# Reading a minibinder's interface with a DUF7668 domain

The target is a DUF7668 domain-containing protein from Eubacteriales: MGFTKPIEQYLFCNLLTKIHVFMYIKDIIRGENKMEELLFNLSFDIVKCIQEERYDDLEMQGCLKKTSKEYLKNVLDDYGGVLDIVQKEEYLKSFQYIKINNQDIFKTYLDLMIDGERSDLTIICEIETDDCGNVKIAIEDLHVL

The starting design is a 79-residue minibinder: MSYYLALYAEDPSENILVAEEMESLEAARALSPNGYTFNRGGKSIPLVAVAVTEEELEELIRERGGAAVRSPKLGLRLR

The site is mostly β-sheet. The binder's third strand pairs with the target's Y97–K99 stretch, and its side chains cover the target's Q96, I98 and I100. Off to one side lie the target's H143 and L145.

All structures and binding changes here are a model's predictions, not laboratory observations. Each mutant is compared with the template, the best design so far. Swaps are always in the binder, and residues numbered above 79 are always the target's.

## The paired strand and its surroundings

N39 pairs backbones with Y97 and leans on it, G75 has no stable contact, and R77 rests on L145. Would N39H/G75Y/R77L make a stronger or weaker binder? Stronger, by prediction, so this becomes the template. H39 keeps the old contacts, and neither Y75 nor L77 holds on to the target. However, binder S71, L74 and L76 now meet H143, I124 and L145, respectively. The gain may come from this end settling against the target, though no single swap can be credited.

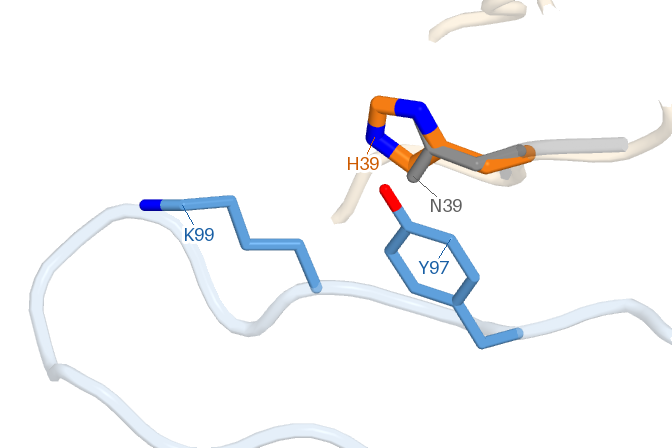
N39H beside target Y97 and K99, with the old side chain gray, the new one orange and target residues blue. These views use one predicted model apiece and draw its polar contacts as dashes; some don't hold up in repeat predictions, and the text doesn't count them.

M22 makes no lasting contact, and P33 only grazes N102. Does M22Q/P33R leave binding better or worse? Better, the model says, and both swaps join the template. Neither new residue engages the target, so the contacts don't explain the gain.

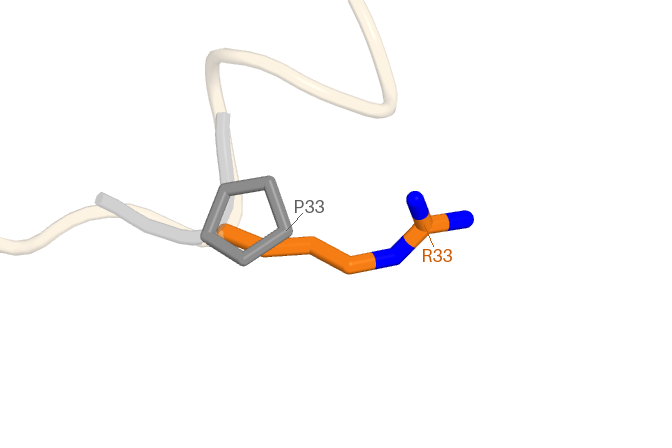
P33R, with no target residue near enough to draw.

N34 sits on I100 and hydrogen-bonds to Q103, R70's backbone bonds to H143, and L76 lies on L145. Is N34R/R70V/L76I harmful or helpful? Harmful, in the prediction. I76 reaches Y109 as well as L145, but the bonds to Q103 and H143 vanish, and binder V69 leaves L145. The added packing probably cannot cover those losses.

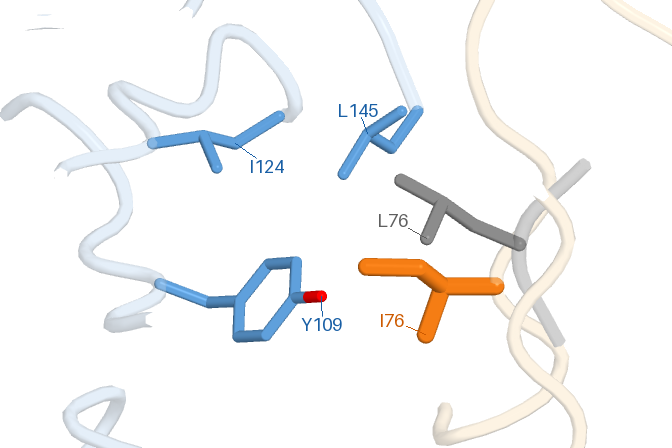
L76I with target Y109, I124 and L145.

N15 and R33 have no steady partners, while H39 lies along Y97. What does N15L/R33P/H39F do to the complex? It is predicted to weaken it. F39 keeps the pairing and adds K99, and the other two make no lasting contact. The contacts offer no explanation, though R33P does undo one of the two swaps behind the previous gain.

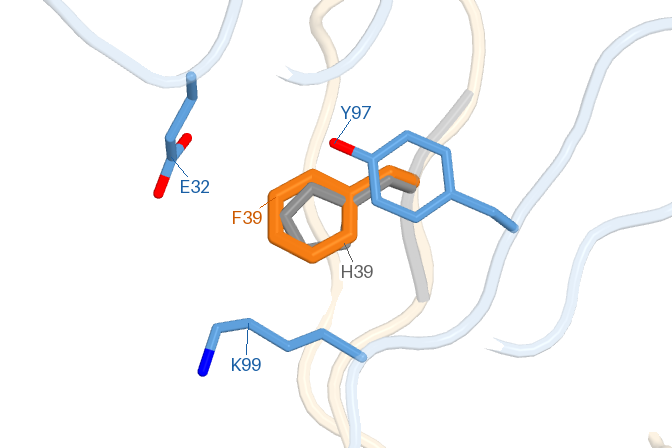
H39F with target E32, Y97 and K99.

G35 shares a backbone bond with N101, R40 rests on Q96, and L76 covers L145. Is binding impaired by G35S/R40I/L76S? Yes, as modelled. S35 adds a hydrogen bond and packing with N101, and I40 stays on Q96, but S76 lets go of L145. A small polar side chain is probably a poor partner for that leucine.

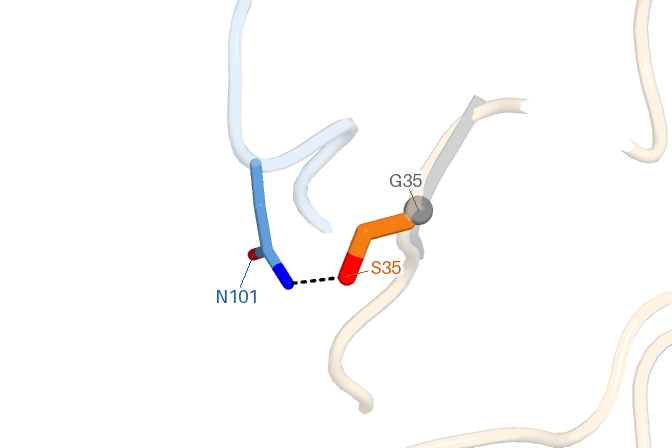
G35S next to target N101.

E20 forms a salt bridge with K107, despite the like charge of nearby E140, and F38 sits against Q96. Does E20A/F38W weaken binding? The model says it does. W38 gains a hydrogen bond to Q96 and reaches I98, and binder K73 meets D141. But the salt bridge is gone, and binder V69 and L76 both leave L145, which together may outweigh the additions.

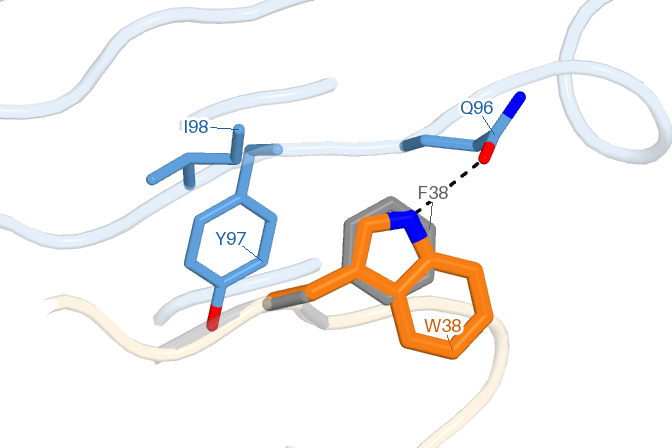
F38W with target Q96, Y97 and I98.

## The strand edge and its flanking loops

T37 pairs with K99's backbone and hydrogen-bonds to N101, while L78 rests on Y109. Would you call T37M/L78N a stronger or weaker binder? Weaker, as computed. M37 keeps the pairing but lacks threonine's hydroxyl and loses N101. N78 leaves Y109 and only brushes Q96. Binder S71 gains a bond to H143 as V69 slips off L145, so the damage may be spread over both regions.

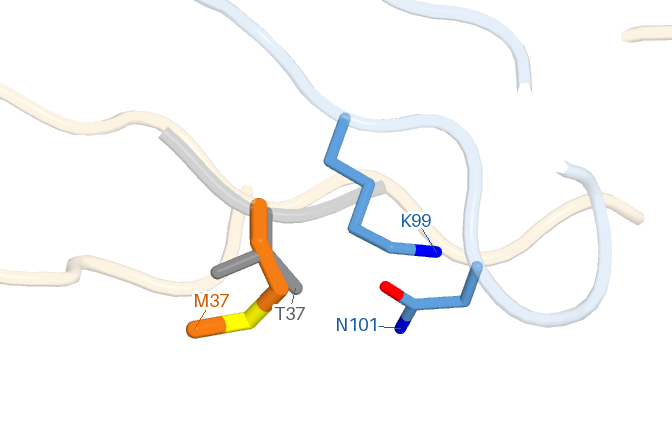
T37M with target K99 and N101.

V18 touches I98, T37 bonds to K99 and N101, and L76 meets L145. Is binding better or worse with V18L/T37H/L76F? Far worse, by prediction. L18 and H37 keep their partners, but F76 loses L145. Elsewhere, binder L7 leaves I98 and G41 drops its backbone bond to target E36. Three larger side chains may disturb how the binder sits.

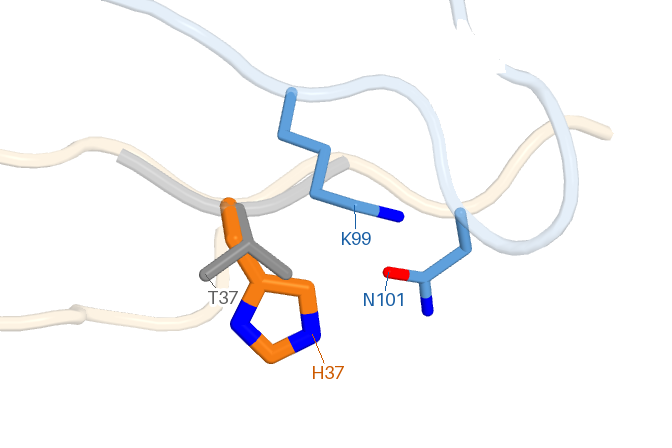
T37H with target K99 and N101.

N34 contacts I100 and Q103, G35 pairs with N101, and G41 bonds to target E36. Does N34K/G35A/G41A help or harm? It appears to harm predicted binding. A35 adds packing on N101, but K34 loses the Q103 bond and A41 merely skims target E36 and F95. Glycine allows backbone angles that alanine resists, which may matter in these loops.

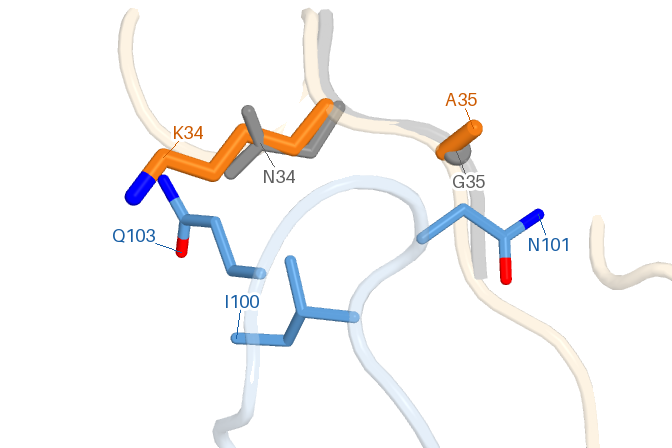
G35A and N34K with target I100, N101 and Q103.

R70 bonds through its backbone to H143, and L78 lies on Y109. How does R70K/L78H change the strength of the complex? Not notably, in the model, and the template stays. Both contacts go, but H78 makes a backbone bond to Q96 and binder S71 bonds to H143. The exchanges may roughly cancel.

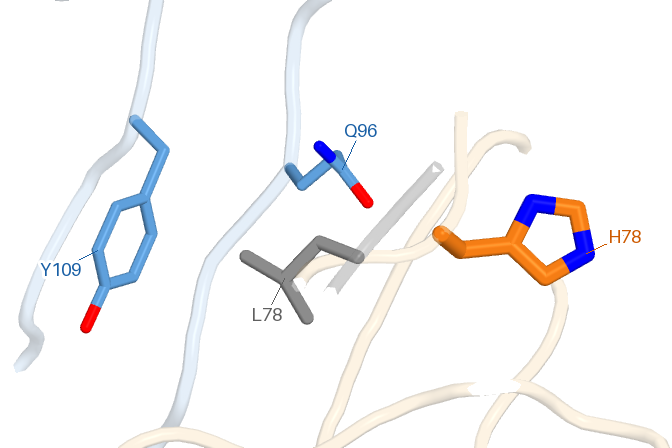
L78H with target Q96 and Y109.

Binder Y36 spans I98 and I100, and H39 pairs with Y97. Does Y36H/H39W impair binding? It is predicted to. All those contacts survive, and W39 also reaches target E32, so the cause isn't evident. Perhaps the smaller, more polar histidine covers the isoleucines less well than tyrosine does.

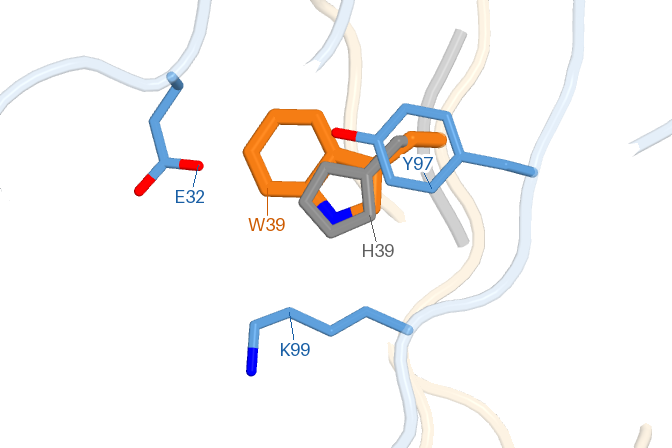
H39W with target E32, Y97 and K99.

N34 lies on I100 and bonds to Q103, while P72 sits against H143. Is binding weakened by N34Y/P72Q? Yes, in the calculation. Y34 touches both partners but makes no hydrogen bond, and Q72 trades H143 for a faint brush with target Y71. Asparagine's short amide may suit Q103, and proline may steady its loop.

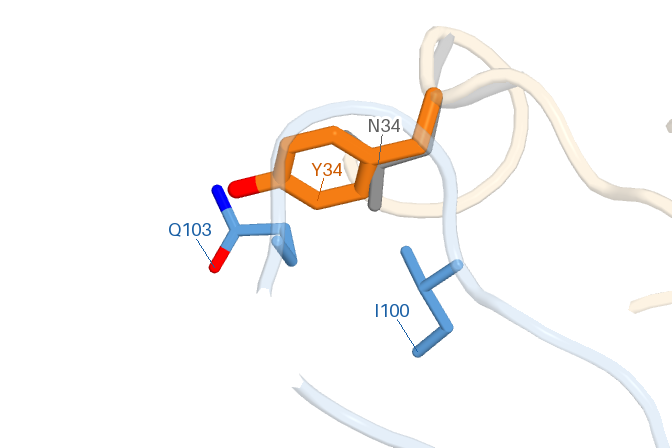
N34Y with target I100 and Q103.

## Across the target's sheet

E20 pairs its charge with K107, and R40 lies on Q96. Would E20A/R40L bind more strongly or more weakly? Much more weakly, the model predicts. L40 still meets Q96, but the salt bridge and binder G41's bond to target E36 disappear. Both mutants carrying E20A lose ground, which suggests the acid is useful, though neither tests it alone.

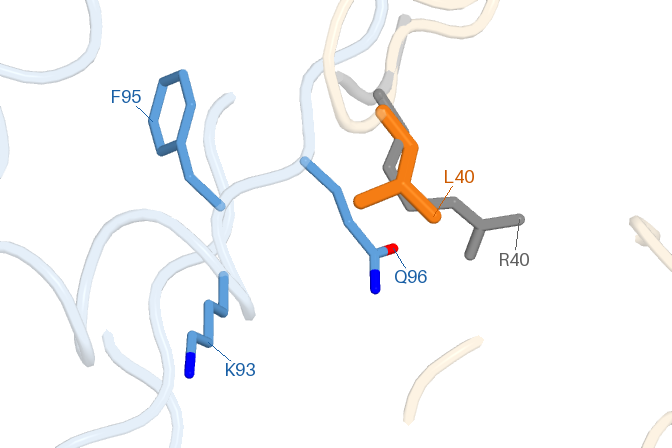
R40L with target K93, F95 and Q96.

L7 touches I98, L76 touches L145, and L78 touches Y109. Does the binder hold the target more or less tightly with L7F/L76Y/L78I? Less tightly, as modelled. Every partner is retained, and Y76 adds Y109 and I124. The contacts leave this unexplained, though the rings may fit less comfortably than leucines.

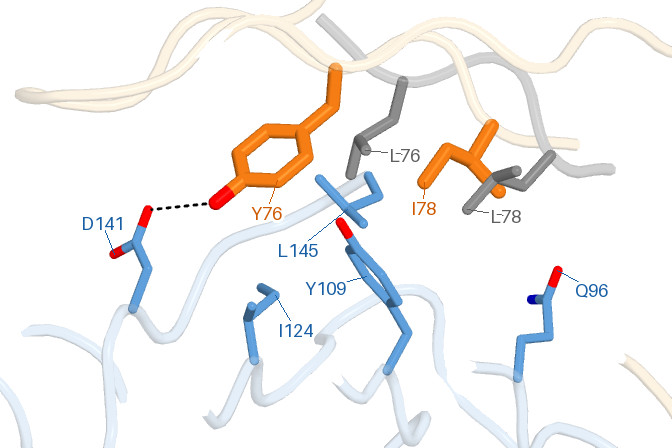
L76Y and L78I with target Q96, Y109, I124, D141 and L145.

F38 rests on Q96, and H39 pairs with Y97. Is F38T/H39Y harmful or helpful? Harmful, by prediction. T38 bonds to Y97's backbone and binder V18 reaches Y109, but Y39 loses the backbone pairing. Binder R40 leaves Q96, and both G41 and G42 release target E36. This end of the strand seems to shift out of place.

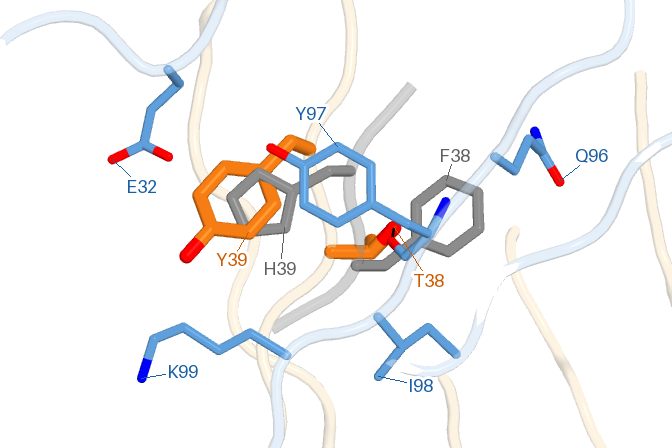
H39Y and F38T with target E32, Q96, Y97, I98 and K99.

L7 lies against I98, and V69 against L145. What does L7A/V69F do to binding? It lowers the predicted strength. F69 stays on L145, but A7 no longer reaches I98, probably leaving that hydrophobic side chain less well buried.

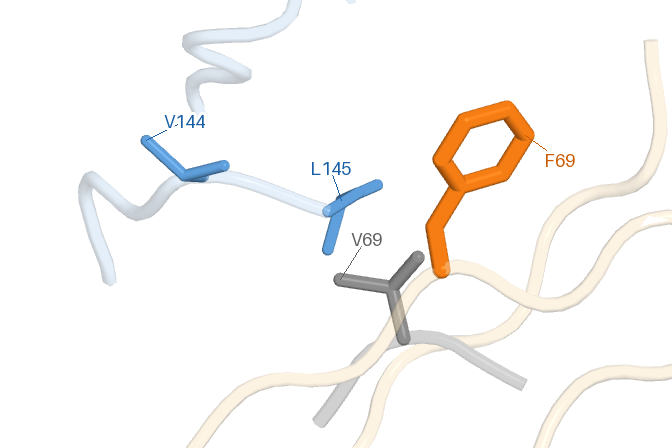
V69F with target V144 and L145.

N34 meets I100 and Q103, and H39 runs alongside Y97. Is binding impaired by N34L/H39L? Yes, severely, in the model. L39 keeps the pairing and L34 keeps I100, but leucine's side chain cannot hydrogen-bond to Q103. Every replacement of N34 loses that bond and fares worse, although the bond alone may not explain so large a drop.

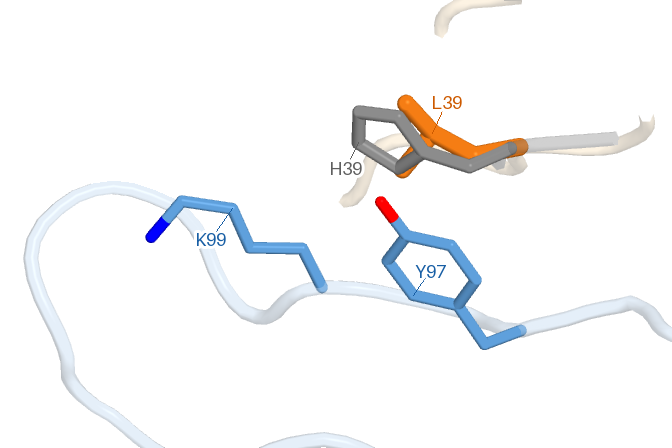
H39L with target Y97 and K99.

Q22 and I45 have no stable target contacts, and binder S71 rests on H143. Does Q22A/I45F/S71R weaken binding? The prediction is that it does. A22 and F45 remain uninvolved, while R71 keeps H143, bonds to target Y71 and forms a salt bridge with D141. Binder G41, however, loses target E36. The new contacts may come at the expense of the fit elsewhere.

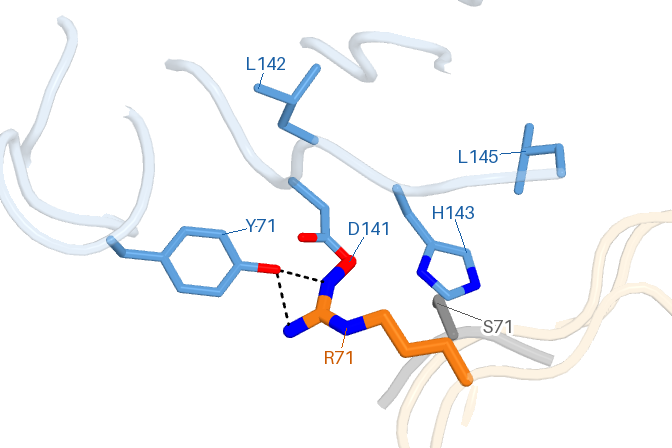
S71R with target Y71, D141, H143 and L145.

## What this target wants

The best design carries M22Q/P33R/N39H/G75Y/R77L. It is predicted to bind far better than the start, with a confidently modelled interface.

Its sequence is: MSYYLALYAEDPSENILVAEEQESLEAARALSRNGYTFHRGGKSIPLVAVAVTEEELEELIRERGGAAVRSPKLYLLLR

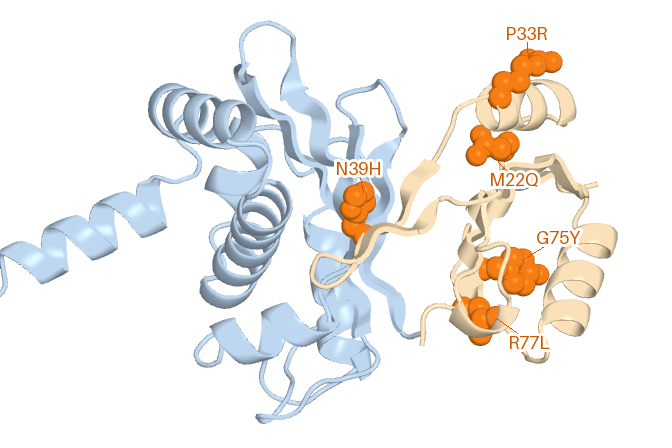
The final complex, with the target pale blue, the binder pale orange and side chains that differ from the start as orange spheres.

Because every mutant combines swaps, the preferences at individual positions are inferences. The predictions favor intact backbone pairing from binder G35, T37 and H39 to target N101, K99 and Y97. Histidine at 39 fares better than the larger aromatics or leucine tried there. Short polar side chains suit the edge, with N34 bonding to Q103 and T37 to N101. Binder F38 and R40 lie on Q96, and the glycines at 41 and 42 hold target E36.

Target I98 calls for hydrophobic cover, supplied by binder L7, V18, Y36 and L47. In the second patch, the predictions favor compact S71 and P72 against H143, with aliphatic V69 and L76 against L145. Binder L78 rests on Y109, though histidine is tolerated there alongside R70K. An acid at 20 complements K107, and binder R79 forms an untested salt bridge with D111, near the like charge of R118.

The predictions discourage removing that acid, replacing N34, shrinking L7 or L76, and disturbing the glycine loop. They also discourage adding bulk just to reach more of the target, since mutants that gain contacts this way repeatedly come out weaker in the model.